The starting design is a nanobody that sits against a CDI immunity protein domain-containing protein from Bacillaceae, touching it with all three CDR loops. The structures and binding effects described here all come from computer prediction, and none was measured in a laboratory.

Target: MLQIDSKEEIKEFMETFFGNMGVNKFIRVLNEFKNRTGFGMENIHILFYNDFEEWDEFRCKENEVSLIMEYPAVAEDTIGYTDFLQLYIFLVAKSKNYILKQPELLEEINELLKEVKNAFGLE

Starting nanobody: ELQLVESGGGLVQAGGSLTVSCAASGFTFGNMVMGWSRQAPGKERELVAGITVDGSTYYADTVKGRFTISRDNAKNTLYLQMNSLKPEDTAMYYCAKRDNKDDGPGRFYYWGQGTQVTVSG

Predicted complex (target, then binder):
Amino acid sequence: MLQIDSKEEIKEFMETFFGNMGVNKFIRVLNEFKNRTGFGMENIHILFYNDFEEWDEFRCKENEVSLIMEYPAVAEDTIGYTDFLQLYIFLVAKSKNYILKQPELLEEINELLKEVKNAFGLE
Amino acid sequence: ELQLVESGGGLVQAGGSLTVSCAASGFTFGNMVMGWSRQAPGKERELVAGITVDGSTYYADTVKGRFTISRDNAKNTLYLQMNSLKPEDTAMYYCAKRDNKDDGPGRFYYWGQGTQVTVSG
């Protein structure tokens, strides 16, 4: 697998994962992340420590997520890692776009983000 | 198109042996952590064996020493050799891959139709 490390590569992964995501799917993602459970689409996944079997070579650390993109979404399968703070920052930034378009979702999304922040230990 | 097709199941006497296999297509098999799960009637699915990309293996305690997982990346095929079979090994056996074809929670979530293994006492 091709390993991604740079801030630019991780940002590109996040733009791909969250790109064209409708608000209903985004809410489903937040509901999983508040339980430290990952979310995947056909060829792109964000996975938490407990999403892996303990012998899995792609397992992240307890305070990280694994970023996985697979053929045919990319020419070569990729693996990367990022910490909870960086993931949370992307979640907050993405949420602002949904709230701008549908202000009635403010309370629901902010409550979910609070639950995710608590689950990530970011206080 | 992602497909996992299990085969090789059947009826076998206790103490006997059986090999099940899984033909995989629609993804880069050699880059994927693969596993075998089983589900007996009325029970939850159990991961019994796993194999990493580098060939390291895992076994549940209930099958350790009796089952051997292997892979042939050139043929996109996963194998489970089952020896010293017991009646409690009776289950539907599924090849498992980490993927969410219908968007959802991560883990080993995609598996085929399964192959039935029945161990008579």
């Amino acid at each position: 697998m091709l390993q991604i490390d740079s801030k630019e590569e991780i940002k590109e992964f996040m733009e791909t994962f969250f790109g064209n995501m409708g608000v209903n799917k985004f809410i489903r993602v937040l509901n999983e992340f508040k339980n430290r459970t990952g979310f995947g689409m056909e060829n792109i996944h964000i996975l938490f420590y407990n999403d892996f079997e303990e012998w899995d070579e792609f397992r992240c650390k307890e305070n990280e997520v694994s970023l996985i993109m697979e053929y045919p979404a990319v020419a070569e399968d990729t693996i990367g890692y990022t910490d909870f703070l960086q993931l949370y920052i992307f979640l907050v930034a993405k949420s602002k776009n949904y709230i701008l378009k549908q202000p009635e979702l403010l309370e629901e999304i902010n409550e979910l983000l609070k639950e995710v922040k608590n689950a990530f230990g970011l206080e | 198109e992602l497909q996992l097709v299990e085969s090789g199941g059947g009826l076998v006497q206790a103490g006997g042996s059986l090999t099940v296999s899984c033909a995989a297509s629609g993804f880069t098999f050699g880059n994927m952590v693969m596993g075998w799960s089983r589900q007996a009637p009325g029970k939850e699915r159990e991961l019994v064996a796993g194999i990493t990309v580098d060939g390291s293996t895992y076994y549940a305690d209930t099958v350790k020493g009796r089952f051997t997982i292997s892979r042939d990346n050139a043929k996109n095929t996963l194998y489970l050799q089952m020896n010293s079979l017991k009646p409690e090994d009776t289950a539907m056996y599924y090849c498992a891959k980490r993927d969410n074809k219908d968007d959802g929670p991560g883990r080993f979530y995609y598996w085929g139709q399964g192959t039935q293994v029945t161990v008579s006492g």

With each chain numbered sequentially, CDR1 and CDR2 meet the target's acidic and aromatic stretch from Trp55 to Phe58, and CDR1 also reaches target Glu70 and Asp77. CDR3 spreads across target Leu47 and the strand around Gly40.

Problem: The first mutant combines Thr52→Ala and Phe108→Leu. Binder Thr52 rests against target Trp55, and binder Phe108 grazes target Glu53. What happens?

Solution: Computed binding goes down, and no reliable pose emerges. Reduced packing against Trp55 may contribute, but the two mutations cannot be separated.

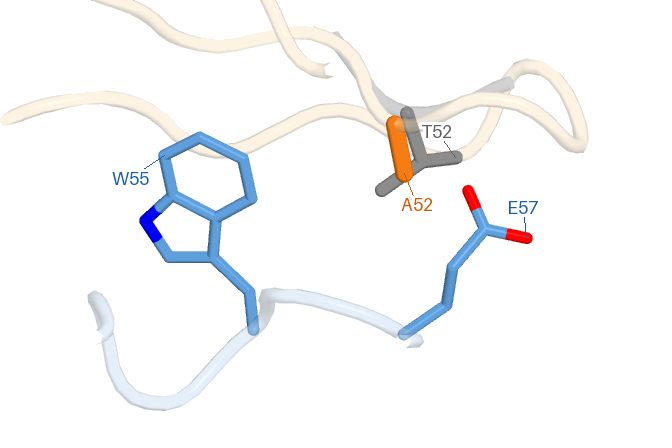
Thr52→Ala overlaid on the earlier pose near target Trp55 and Glu57, with the old side chain gray, the new one orange and target residues blue. Each close-up shows one of several predicted models, with close polar atoms joined by dashes; a bond that most other predictions lack is treated as absent in the text.

Problem: In CDR3, Gly104 forms a backbone-to-backbone hydrogen bond with target Gly40, while Phe108 brushes target Glu53. How do Gly104→Thr and Phe108→Thr fare?

Solution: The pair lowers computed binding and leaves the placement uncertain. Both mutants so far replace Phe108, so its ring may matter, though neither isolates it.

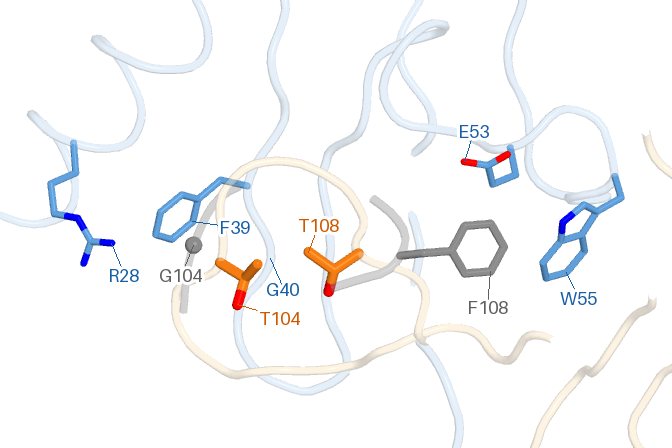
Gly104→Thr and Phe108→Thr with target Arg28, Phe39, Gly40, Glu53 and Trp55.

Problem: Arg98 in CDR3 lies against target Leu47 and forms a salt bridge with target Asp56. What does Arg98→Lys do?

Solution: Computed binding falls, without a dependable pose. Lysine keeps the charge but is shorter, and may not reach both partners in this arrangement.

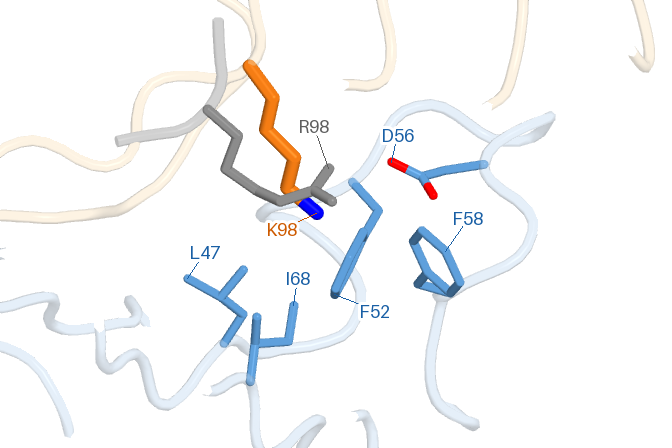
Arg98→Lys among target Leu47, Phe52, Asp56, Phe58 and Ile68.

Problem: Tyr58 in CDR2 leans on target Trp55. What follows from Tyr58→Ile?

Solution: Computed binding goes down, so the starting design stays. The pose is unresolved, but a branched side chain probably covers the flat tryptophan less well than a ring does.

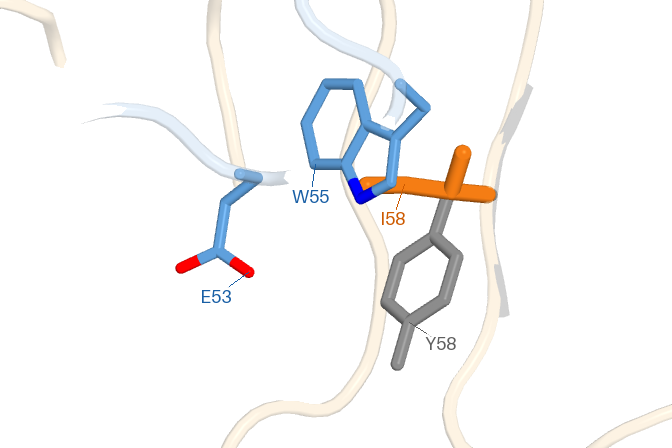
Tyr58→Ile overlaid on the earlier pose beside target Glu53 and Trp55.

Problem: Val53 in CDR2 touches target Glu57 and Phe58, and its backbone hydrogen-bonds to that glutamate. What about Val53→Ser?

Solution: Computed binding goes up, making this the best design so far. Serine keeps the backbone bond and adds a side-chain hydrogen bond to Glu57, whose carboxylate likely prefers a hydroxyl to a hydrocarbon. Binder Val33 also gains contact with Glu57, while binder Thr52 eases off target Trp55.

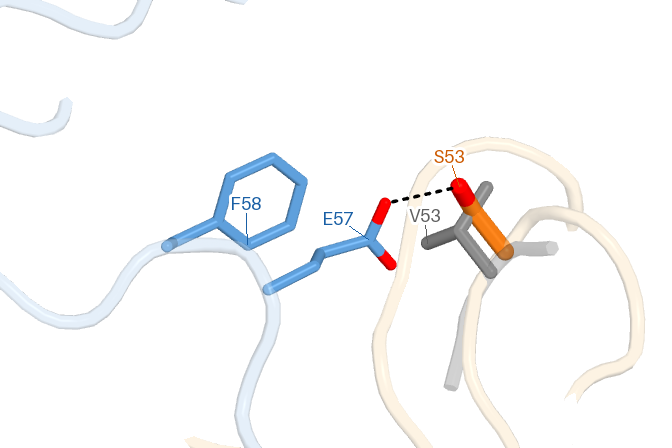
Val53→Ser beside target Glu57 and Phe58.

Problem: With Ser53 carried forward, what is the effect of Ile51→Glu, at a CDR2 position that only skims target Trp55?

Solution: It brings computed binding down. Glutamate makes the same faint contact, so the interface does not explain the loss.

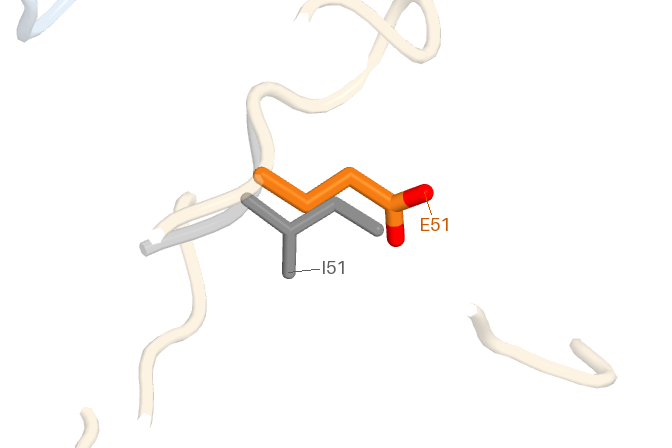
Ile51→Glu, with no target residue near enough to draw.

Problem: In CDR3, Asp99 sits near the like charge of target Glu70, and Gly104 bonds to the backbone of target Gly40. What do Asp99→Phe and Gly104→Leu do together?

Solution: Computed binding rises sharply, and both mutations are kept. The pose shifts, with Phe99 nestling among target Leu47, Phe52, Phe58, Ile68 and Glu70, while Leu104 finds no lasting partner. Binder Met32, Arg98 and Asn100 gain contacts with target Asp77, Asp51 and Asn43, respectively. Trading charge repulsion for a ring in a hydrophobic patch is the likely explanation, although neither mutation is tested alone.

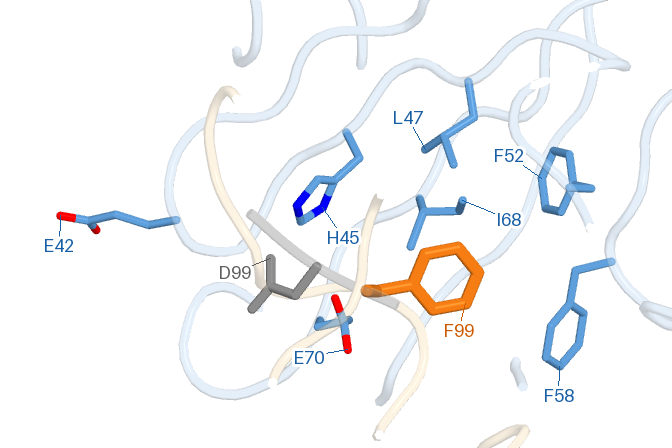
Asp99→Phe among target Leu47, Phe52, Phe58, Ile68 and Glu70.

Problem: Binder Arg98 now touches target Phe52, hydrogen-bonds to the backbone of target Asp51 and pairs with target Asp56. How does Arg98→Lys fare here?

Solution: This time computed binding goes up, and Lys98 joins the best design so far. It keeps the Asp51 and Phe52 contacts but gives up the salt bridge. Binder Val33 picks up target Asp56, binder Phe99 takes over from Phe108 against target His45, and Asn100 loses its bond to target Asn43. The slimmer side chain may suit the shifted pose, a reminder that a mutation's effect depends on its surroundings.

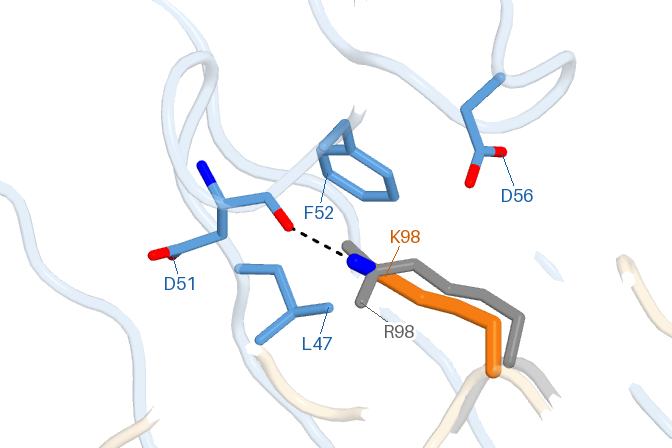
Arg98→Lys with target Leu47, Asp51, Phe52 and Asp56.

Problem: Tyr109 in CDR3 makes only glancing contact with target Glu53 and Trp55. What comes of Tyr109→Lys?

Solution: Computed binding drops steeply, and the nanobody cannot be placed reliably. Those light contacts hardly explain it; perhaps the ring supports the shape of CDR3.

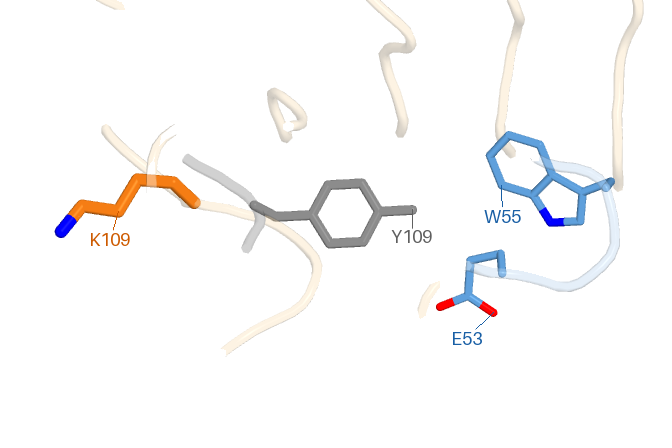
Tyr109→Lys near target Glu53 and Trp55.

Problem: Gly50 in CDR2 grazes target Trp55, and Asn100 in CDR3 hydrogen-bonds to target His45 through both backbone and side chain. What about Gly50→Lys with Asn100→Tyr?

Solution: There is a large fall in computed binding, with no trustworthy pose. Either bulkier residue could crowd its neighbors, and tyrosine removes the amide that bonded to His45.

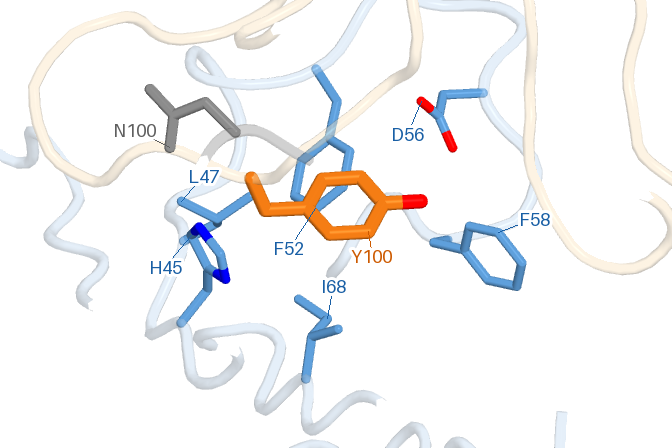
Asn100→Tyr overlaid on the earlier pose near target His45, Leu47, Phe52 and Phe58.

Problem: Binder Phe99 sits among target His45, Leu47, Phe52, Phe58 and Ile68, while binder Asp102 skims target Gly40 and Met41. How do Phe99→Trp and Asp102→Asn fare?

Solution: Computed binding goes far down. Tryptophan reaches target Met1 but loses Phe52, as does binder Lys98, and binder Met32 leaves target Asp77. Asn102 stays peripheral. The larger ring may fit poorly, though the lost charge could also count.

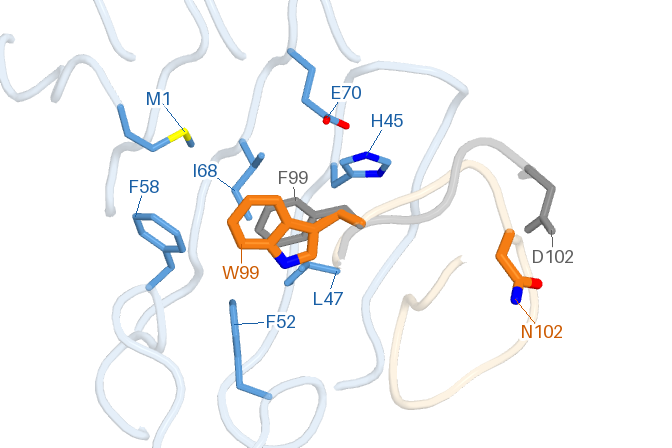
The Phe99→Trp, Asp102→Asn mutant with target Met1, His45, Leu47, Phe52 and Phe58.

Problem: Binder Ser53 hydrogen-bonds to target Glu57, and binder Asp102 lightly touches target Gly40 and Met41. What follows from Ser53→Asp with Asp102→Asn?

Solution: The pair sends computed binding down sharply, and the pose is uncertain. Aspartate would plausibly repel Glu57, but Asp102→Asn appears in both this loss and the previous one and may share the blame.

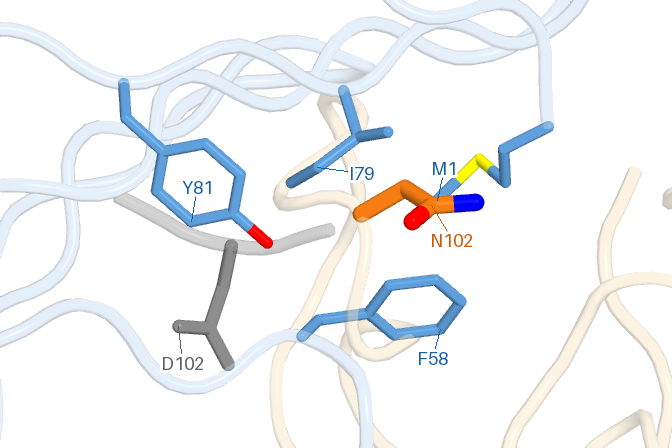
Asp102→Asn overlaid on the earlier pose, with target Met1, Phe58, Ile79 and Tyr81.

Problem: Ser53→Gly changes the same partner of target Glu57, and Gly106→His changes a CDR3 residue that brushes target Asp51. What is their joint effect?

Solution: Computed binding declines. Gly53 keeps only the backbone bond, binder Asp54 comes near the like charge of Glu57, and His106 makes no stable contact. Binder Val33 and Phe108 lose target Asp56 and Phe39, respectively. This fits a useful role for the serine hydroxyl without isolating it.

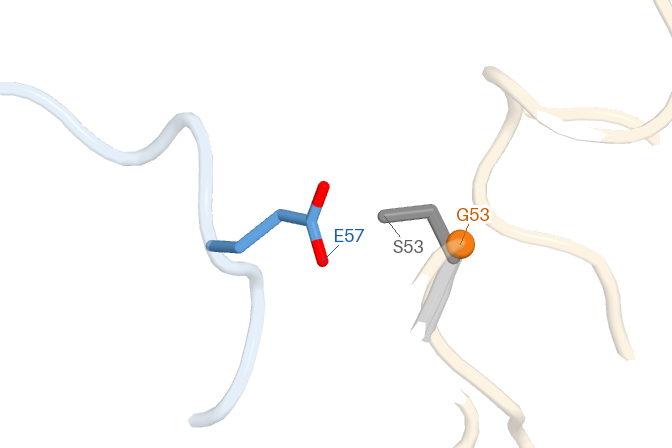
Ser53→Gly beside target Glu57.

Problem: Phe27 in CDR1 just reaches target Glu70, and Tyr58 in CDR2 rests on target Trp55. What happens with Phe27→Arg and Tyr58→Arg?

Solution: Computed binding falls a long way, with no settled pose. Although the target surface is acidic, added positive charge apparently cannot replace the packing that one or both rings supply.

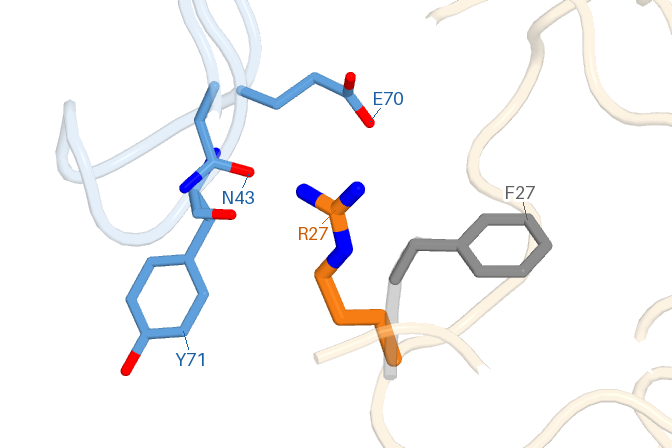
Phe27→Arg overlaid on the earlier pose near target Asn43, Glu70 and Tyr71.

Problem: Thr52 in CDR2 now only skims target Trp55 and Glu57, and Arg107 in CDR3 grazes target Asp51. What do Thr52→Leu and Arg107→Ser do?

Solution: They lower computed binding greatly and leave the placement in doubt. Such marginal contacts offer no clear explanation.

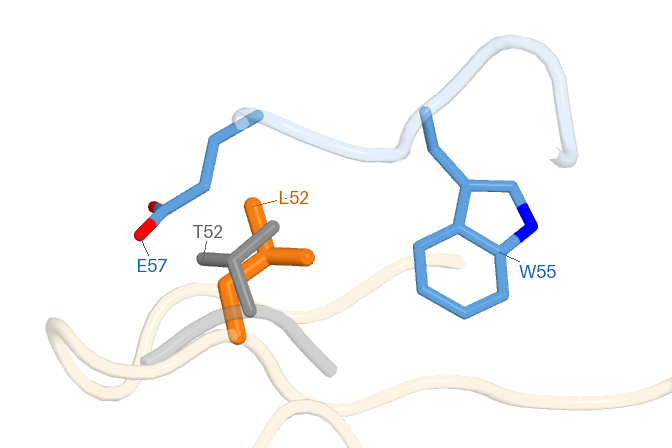
Thr52→Leu near target Trp55 and Glu57.

Problem: What does Phe99→Met do alone, at the CDR3 position surrounded by target His45, Leu47, Phe52, Phe58 and Ile68?

Solution: Computed binding plunges, and no dependable pose remains. Methionine is hydrophobic too, which suggests that this patch also needs the flat, rigid shape of a phenyl ring.

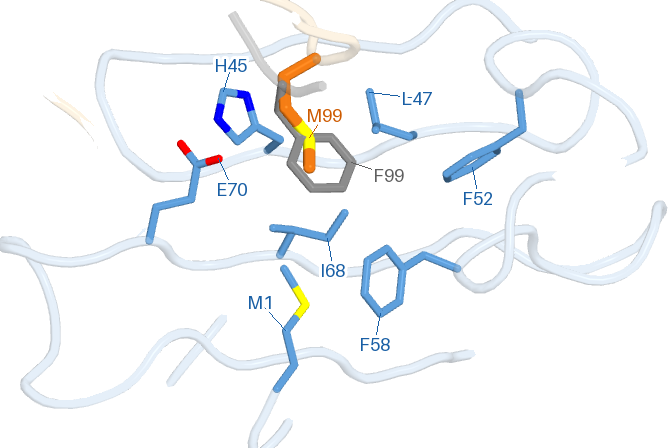
Phe99→Met among target His45, Leu47, Phe52, Phe58 and Ile68.

Problem: Val33 in CDR1 lies against target Trp55, Asp56, Glu57 and Phe58. How does Val33→Ala fare?

Solution: Computed binding goes down markedly. Alanine retains only Trp55, and binder Met32 and Asn100 each lose a contact. Binder Thr52 returns to Trp55 and binder Lys98 pairs with target Asp56, but these gains seemingly cannot replace the fit of valine's methyl groups.

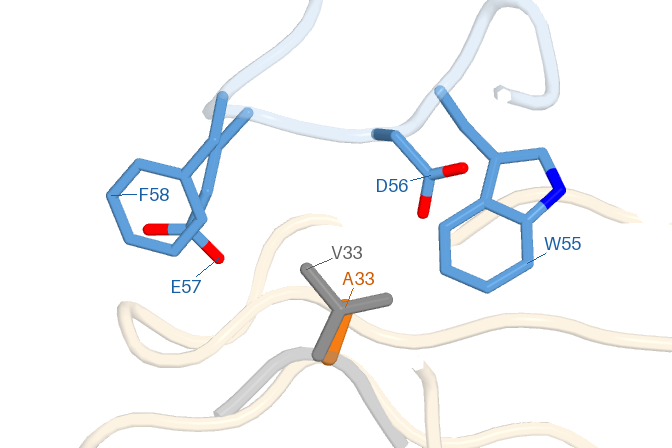
Val33→Ala against target Trp55, Asp56, Glu57 and Phe58.

Problem: Met32 in CDR1 touches target Met1, Glu70 and Asp77. What comes of Met32→Tyr?

Solution: A large drop in computed binding follows. Tyrosine hydrogen-bonds to both acids but loses Met1, and binder Val33 slips off target Asp56. Flexible methionine probably fits better, and new hydrogen bonds need not repay the cost of taking water away from carboxylates.

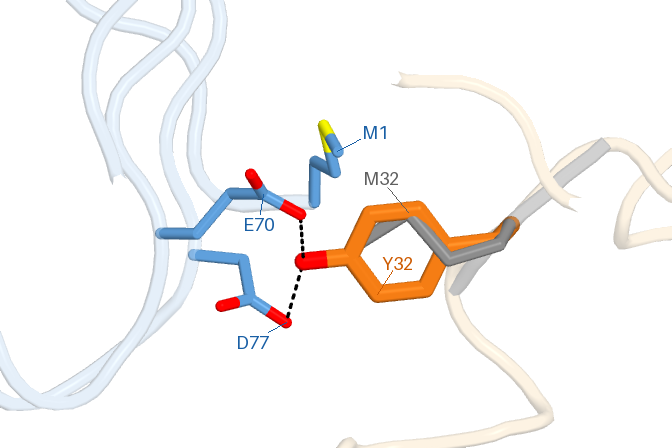
Met32→Tyr with target Met1, Glu70 and Asp77.

The best design overall carries Val53→Ser, Arg98→Lys, Asp99→Phe and Gly104→Leu. Its computed binding is far above that of the start, and its interface is confidently predicted.

Final nanobody: ELQLVESGGGLVQAGGSLTVSCAASGFTFGNMVMGWSRQAPGKERELVAGITSDGSTYYADTVKGRFTISRDNAKNTLYLQMNSLKPEDTAMYYCAKKFNKDDLPGRFYYWGQGTQVTVSG

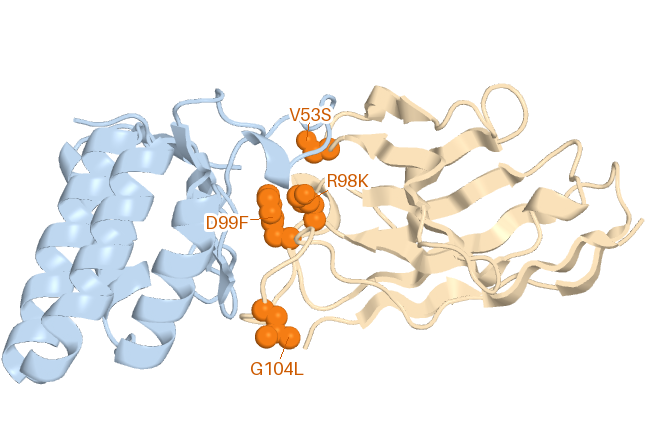
The final complex, with the target pale blue, the binder pale orange and side chains that differ from the start as orange spheres.

The predictions favor phenylalanine at binder position 99, set into the target patch of His45, Leu47, Phe52, Phe58 and Ile68. Along the target's Trp55 to Phe58 stretch, they favor valine at binder position 33, a small hydrogen-bond donor at 53 and an aromatic ring at 58. Flexible methionine suits position 32, and lysine is preferred at 98 only once Phe99 and Leu104 are present. Polar contacts surround this core, with binder Lys97, Asn100 and Asp103 meeting target Glu70, His45 and Arg28, respectively.

The predictions argue against shrinking binder Val33, putting tyrosine at 32 or methionine at 99, and placing charges at 51 or 109, even though those two positions scarcely touch the target. More tentatively, since the evidence comes from paired mutations, they also disfavor a larger ring at 99 and acidic side chains facing target Glu57 or Glu70.